Biochemist: The target is a bacterial NIF system FeS cluster assembly NifU C-terminal domain-containing protein.

Target sequence: MKDRVEAAIKKIRPALVADGGDIELVSIEEGVVKVRLKGACSCCPHAAMTLKSGVERVLRNEIPEIKSVESVA

Starting minibinder: RRRRRIRERRRGRGVERFDVEEIIDEVADVAEDNPEPSYYIFQMRLGDEEYIVLARFKRRDRGRGRRYRVRLTFVNDDGEIVGRLEFEIEFEN

Predicted structure:
């Protein structure tokens, strides 16, 4: 699972970097993928909610076993 | 909240291959359902190619209406930016 999650994040990261943000994988625990949003995309709780939802959909489309994606500080 | 308007459209390099009208509608739906979206990201497919689209929202409303400046960044499977598009969405109360 980790290798596929990192590959999917690699597809997402360039778009975030282009707008001054970044994303990194923190951990995967029992189907929950924990990521850290950095830079411009991390500054607002509402931003985290909407972006998290989109990231979750992209990851689950590639890796259906993922239960959820959560952002951490 | 079907009352929305695209006020300004700009095209970046590489967006000619995309159905930008359809993409704008999808992005506008996100802003309609989420008053403070800030960012949204999704995957799309064109033939054999897959793309990531990042939407960045900046709220620009005055008074009771909601208005967003939106920037779309299109990224291919190799991580290359292949296009950008900027436009505004306005919602009325």
């Amino acid at each position: 699972m980790k290798d596929r999650v990192e590959a999917a994040i690699k597809k997402i990261r360039p778009a975030l970097v282009a707008d001054g943000g970044d994303i990194e994988l923190v951990s995967i625990e029992e189907g929950v993928v924990k990521v850290r949003l950095k830079g411009a995309c991390s500054c607002c709780p509402h931003a985290a909610m909407t972006l998290k939802s989109g990231v979750e959909r992209v990851l689950r489309n590639e890796i259906p076993e993922i239960k959820s994606v959560e952002s951490v500080a | 909240r079907r009352r929305r308007r695209i006020r300004e459209r700009r095209r970046g390099r590489g967006v000619e291959r995309f159905d930008v009208e359809e993409i704008i509608d999808e992005v506008a739906d996100v802003a309609e359902d989420n008053p403070e979206p800030s960012y949204y990201i999704f995957q799309m497919r064109l033939g054999d190619e897959e793309y990531i689209v990042l939407a960045r929202f900046k709220r620009r409303d005055r008074g009771r209406g909601r208005r967003y400046r939106v920037r779309l960044t299109f990224v291919n499977d190799d991580g290359e930016i292949v296009g950008r598009l900027e436009f505004e969405i306005e919602f009325e109360n």

Structural biologist: All structures and binding effects discussed here are computational predictions rather than laboratory measurements.

Biochemist: What does I41L, in the binder's second strand, do?

Structural biologist: It is predicted to be harmless. Isoleucine lies against the target's I12, L51, G54 and V55. Leucine gives up I12 and L51 but reaches V58, and its backbone hydrogen-bonds to the target's R57. Either side chain seems to suit this hydrophobic patch, and the parent sequence stays unchanged.

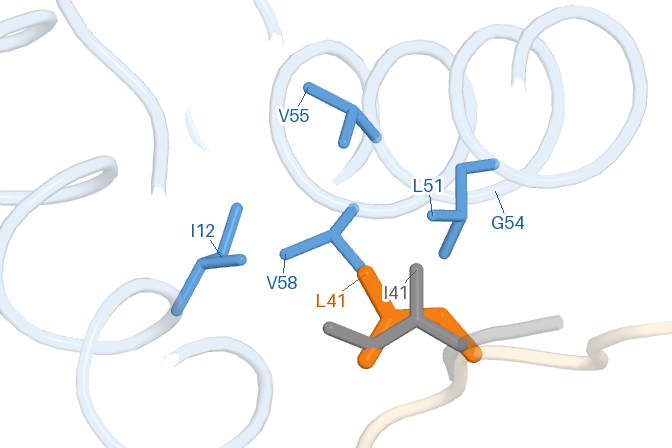
I41L beside target I12, L51, G54, V55 and V58, with the old side chain gray, the new one orange and target residues blue. Only one of the repeated predictions is pictured each time, with dashes for its possible hydrogen bonds; only those that persist from model to model count as bonds in the text.

Biochemist: And Y39M, on the same strand?

Structural biologist: It scores level with the parent sequence and is not kept. Methionine covers the target's A40, C41 and L51 as tyrosine does, and adds a backbone hydrogen bond with L51. A long, nonpolar side chain can apparently stand in for the ring.

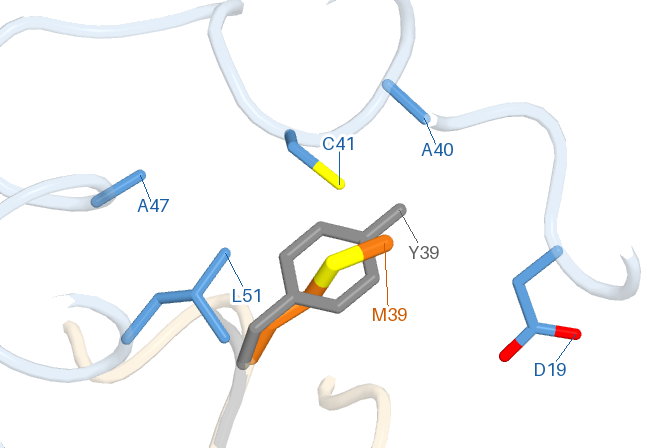
Y39M with target D19, A40, C41, A47 and L51.

Biochemist: How about I41Y+V75I?

Structural biologist: That pair is predicted to be very harmful, leaving no reliable model of the complex. Tyrosine may be too bulky for the patch that binder I41 fills. However, V75, on the fourth strand against target P14 and A15, grows too, so either mutation could be responsible.

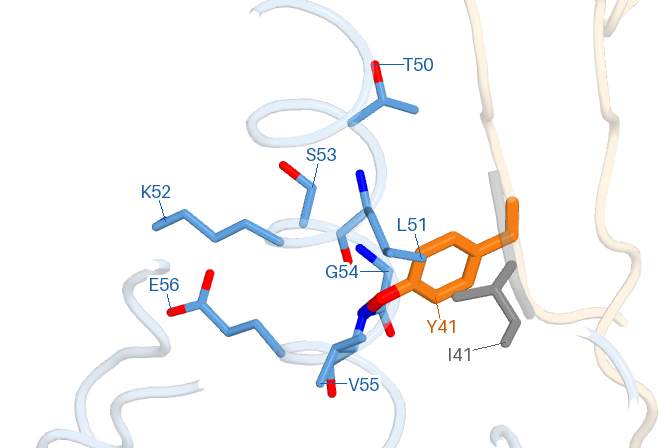
I41Y with target residues T50 through E56.

Biochemist: What happens with R56L, in the third strand?

Structural biologist: It scores below the parent sequence. Leucine still touches the target's D19, but offers that acid no positive charge, which may be the problem. Elsewhere, binder I41 loses target I12 and V55, and binder P37 loses its backbone hydrogen bond to target T50.

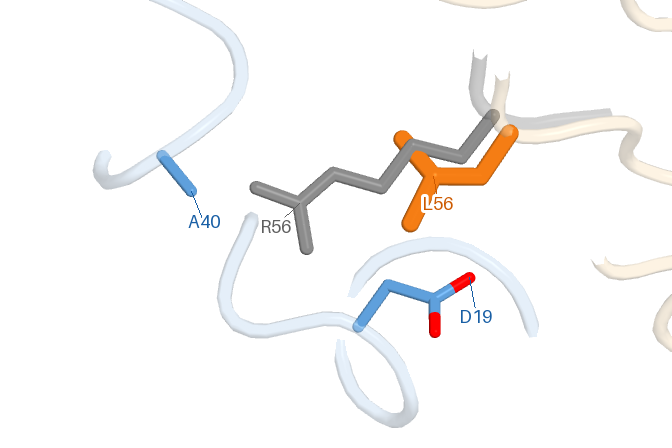
R56L near target D19 and A40.

Biochemist: What about S38T+Q43E?

Structural biologist: Together they are predicted to be harmless, and neither is kept. In the loop before the second strand, threonine retains target A47 and adds C44. On the strand, glutamate trades glutamine's hydrogen bonds to target N61 and E62 for a salt bridge with K11 and contact with V58. Repulsion from nearby E62 may offset those gains.

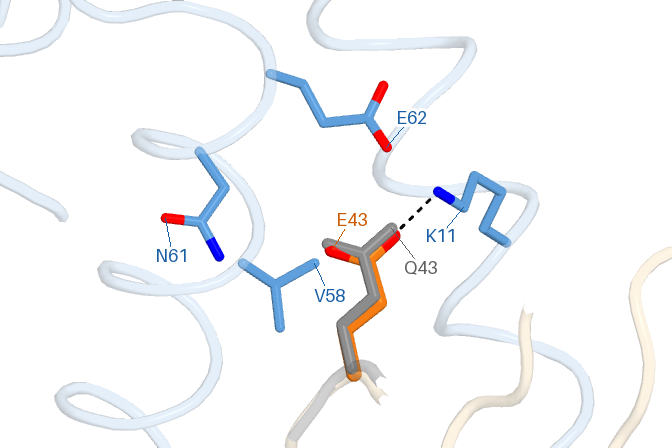
Q43E among target K11, V58, N61 and E62.

Biochemist: How does Y39S+Q43L fare?

Structural biologist: It is predicted to be harmful. Little serine only grazes the surface around target L51, where tyrosine sits snugly. Leucine meets target V58 but gives up the hydrogen bonds to N61 and E62. Lost bulk at binder position 39 is a plausible cause, though this step cannot separate the mutations.

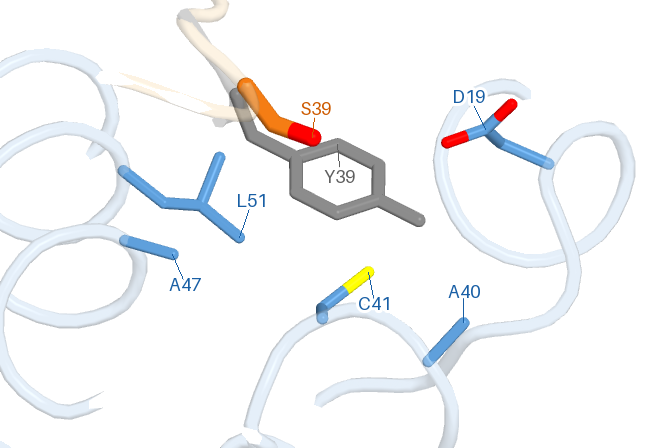
Y39S with target D19, A40, C41, A47 and L51.

Biochemist: And I41L+Q43P?

Structural biologist: This scores above the parent sequence and takes its place. Leucine contacts target I12, G54, V55 and V58, with a backbone hydrogen bond to R57. Proline replaces glutamine's hydrogen bonds by resting against target R57 and N61. Meanwhile, target D19 gains a hydrogen bond from binder Y39 and a salt bridge from binder R56. Since I41L alone is neutral, the gain probably comes from proline or from the pairing.

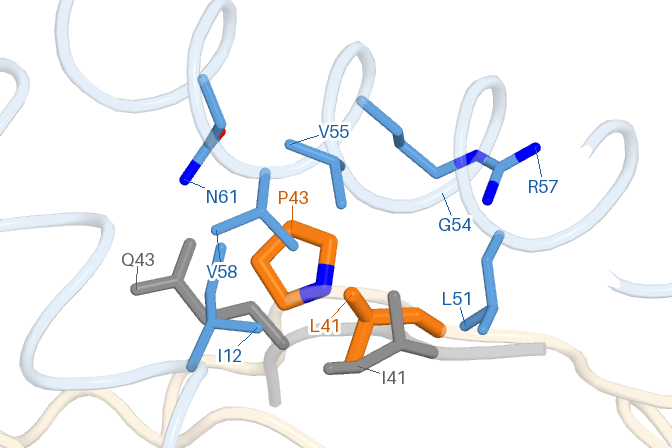
I41L+Q43P against target I12, L51, G54, V55, R57, V58 and N61.

Biochemist: From that parent sequence, what does Y39N+I81N do?

Structural biologist: It scores far below, and the binder cannot be placed with confidence. Binder Y39 hydrogen-bonds to target D19 and covers C41, A47 and L51, while I81, in a loop, leans on target P14. Small, polar asparagine presumably replaces such hydrophobic surfaces poorly, but each mutation's share is unknown.

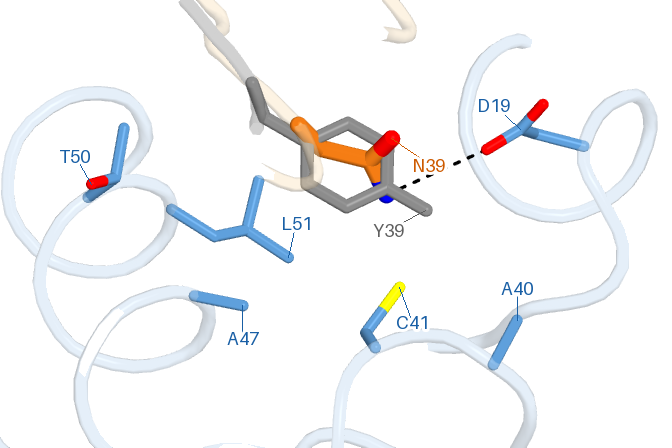
Y39N with target D19, A40, C41, A47, T50 and L51.

Biochemist: What about D77P+G79N, in that same loop?

Structural biologist: The pair is predicted to be harmless and is not carried forward. Proline removes aspartate's salt bridge to target K11, but also its unfavorable proximity to E62. Asparagine settles against K11, which glycine only brushes. These changes may roughly cancel.

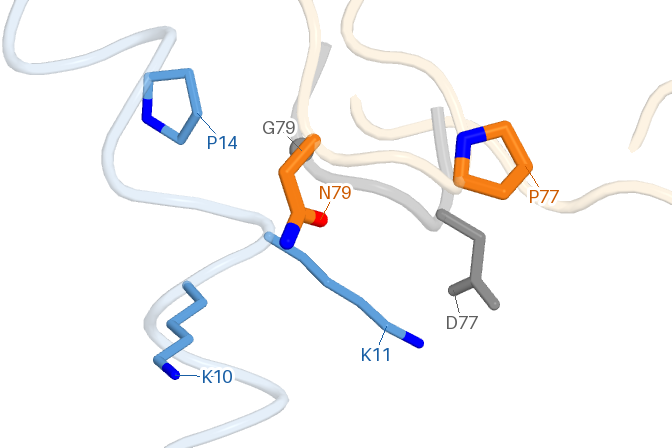
D77P+G79N near target K10, K11 and P14.

Biochemist: How does Y40Q+P43G compare?

Structural biologist: It falls below the parent sequence. Binder Y40 and P43 both rest against the target's R57. Glutamine hardly reaches it, and glycine loses both R57 and N61, only skimming V58. The pair removes contact surface, and glycine may also loosen the strand.

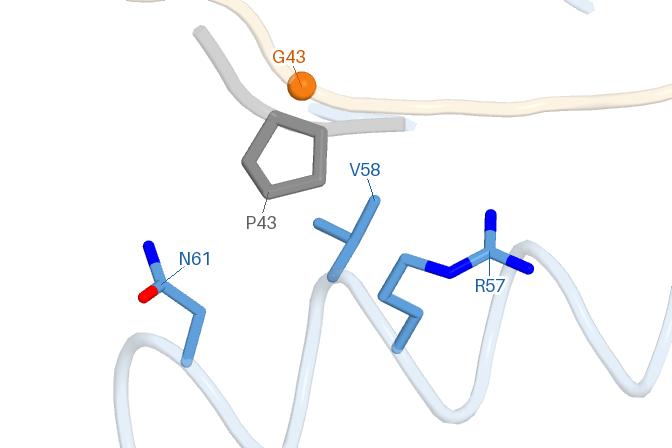
P43G beside target R57, V58 and N61.

Biochemist: And Y40N+I81L?

Structural biologist: That is predicted to be harmful. Asparagine leaves target R57 and makes only faint contact with T50. Leucine brushes target P14, A15 and A18 without isoleucine's firm seat on P14. Binder Y39 also loses its hydrogen bond to target D19. Either mutation could account for the drop.

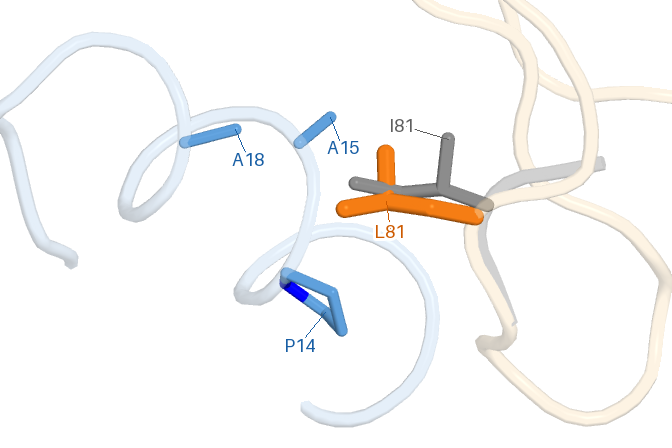
I81L near target P14, A15 and A18.

Biochemist: What does Y40W+L54M give?

Structural biologist: It scores below the parent sequence. Tryptophan still lies against target R57, and methionine, on the third strand, extends leucine's contact with target A15 to L16 and D19. The contacts don't explain this result, and touching more residues is no guarantee of better predicted binding.

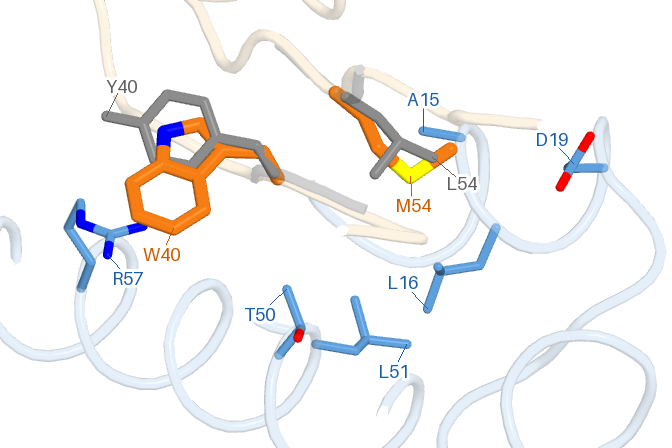
Y40W+L54M with target A15, L16, D19, T50, L51 and R57.

Biochemist: What about Y40F by itself?

Structural biologist: It is predicted to be harmful. Removing only the hydroxyl leaves the ring without a lasting contact, whereas tyrosine lies against target R57. Binder Y39 and R56 also lose their hydrogen bond and salt bridge to target D19. The hydroxyl may help seat the ring, although it makes no hydrogen bond to R57 in this parent sequence.

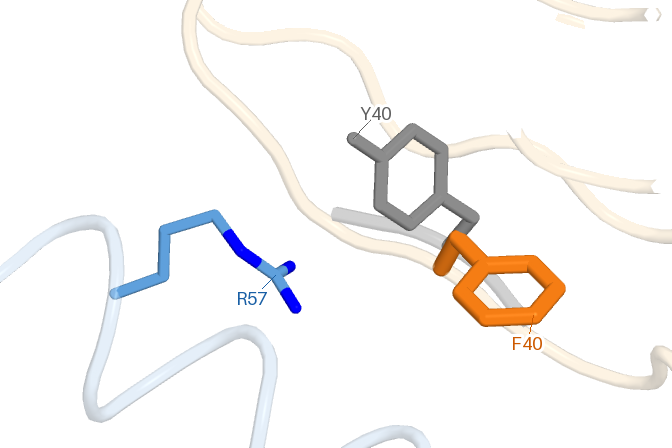
Y40F beside target R57.

Biochemist: And R56Q?

Structural biologist: This scores below the parent sequence. Arginine now forms a salt bridge with target D19, which the shorter, neutral glutamine scarcely reaches. Taken with R56L, this suggests that the site needs positive charge and reach, and that polarity alone is not enough.

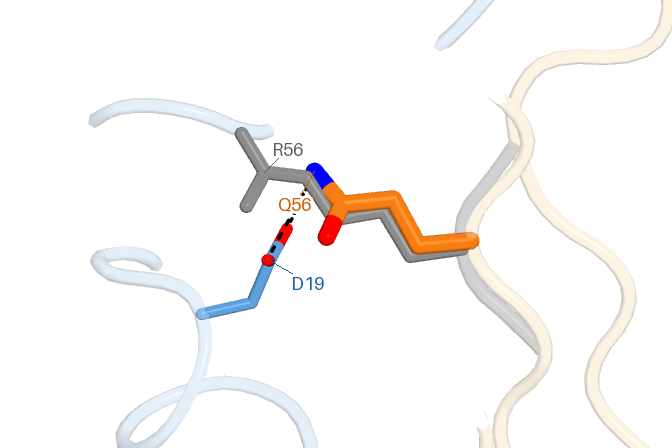
R56Q beside target D19.

Biochemist: How does S38A do?

Structural biologist: It is predicted to be helpful and joins the parent sequence. Alanine touches target A47 just as serine does, so the contacts show no clear cause. Perhaps a plain methyl group suits that small, nonpolar neighbor better than a hydroxyl.

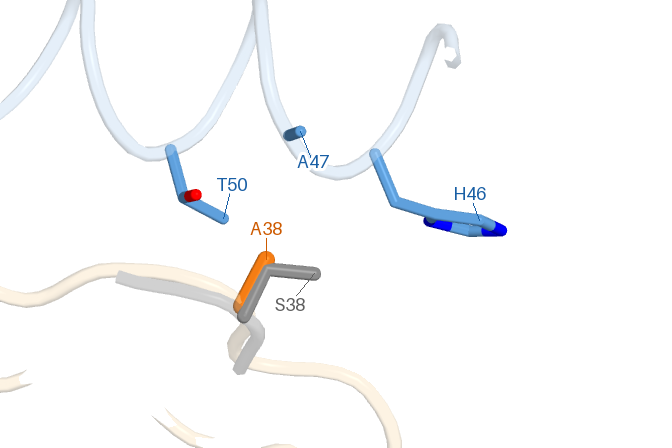
S38A near target H46, A47 and T50.

Biochemist: What about E36Y+R84T?

Structural biologist: The pair scores above the parent sequence and is carried forward. Tyrosine takes over glutamate's loop contact with target H46, possibly offering the histidine ring a broader surface. On the fifth strand, arginine only brushes target A18, and threonine makes no persistent contact. Neither mutation appears alone, so the credit cannot be assigned.

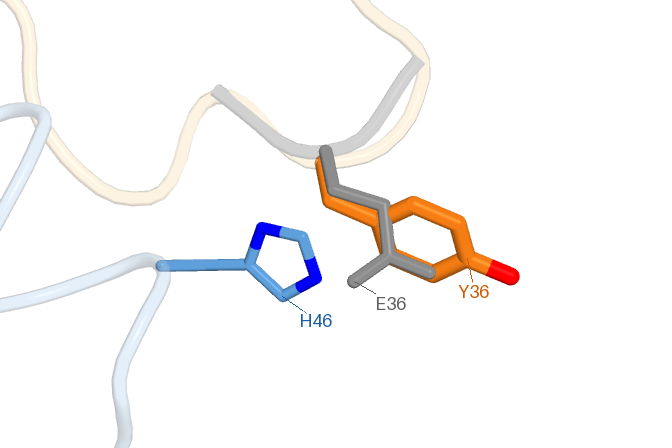
E36Y beside target H46.

Biochemist: Which design comes out best overall?

Structural biologist: The one carrying E36Y+S38A+I41L+Q43P+R84T. It scores far above the starting design, and its interface is modelled with confidence.

Final sequence: RRRRRIRERRRGRGVERFDVEEIIDEVADVAEDNPYPAYYLFPMRLGDEEYIVLARFKRRDRGRGRRYRVRLTFVNDDGEIVGTLEFEIEFEN

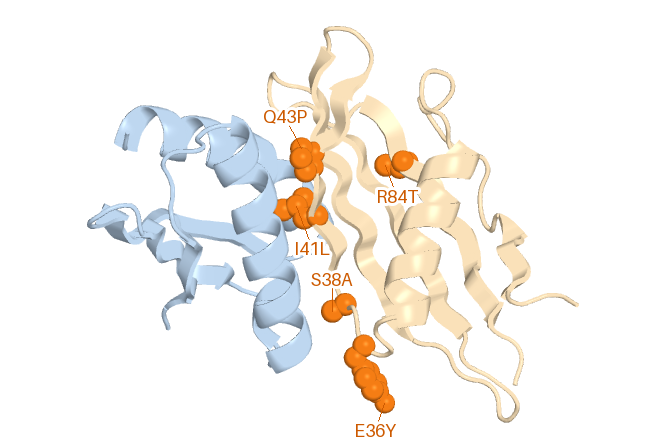
The final complex, with the target pale blue, the binder pale orange and side chains that differ from the start as orange spheres.

Biochemist: So what does this target want from a binder?

Structural biologist: The predictions favor a binder whose second strand lays hydrophobic side chains against the target's helices. Binder position 41 takes leucine or isoleucine, facing target I12, L51, G54 and V55. Position 39 suits a large side chain over target C41 and L51: tyrosine, which can also hydrogen-bond to D19, or methionine in the starting design. Position 40 favors tyrosine against target R57, and proline at 43, alongside leucine at 41, fits against target R57 and N61. Position 56 favors arginine opposite target D19.

Around that core, the predictions favor alanine at binder 38 beside target A47, and tyrosine at 36 beside target H46, though only as tested with R84T. Binder I52, L54 and I81 add nonpolar contacts with target V58, A15 and P14, respectively.

They argue against neutral replacements for binder R56 and against phenylalanine at 40. On weaker evidence from paired mutations, they also disfavor small polar residues at 39, other substitutes at 40, tyrosine at 41 and glycine at 43.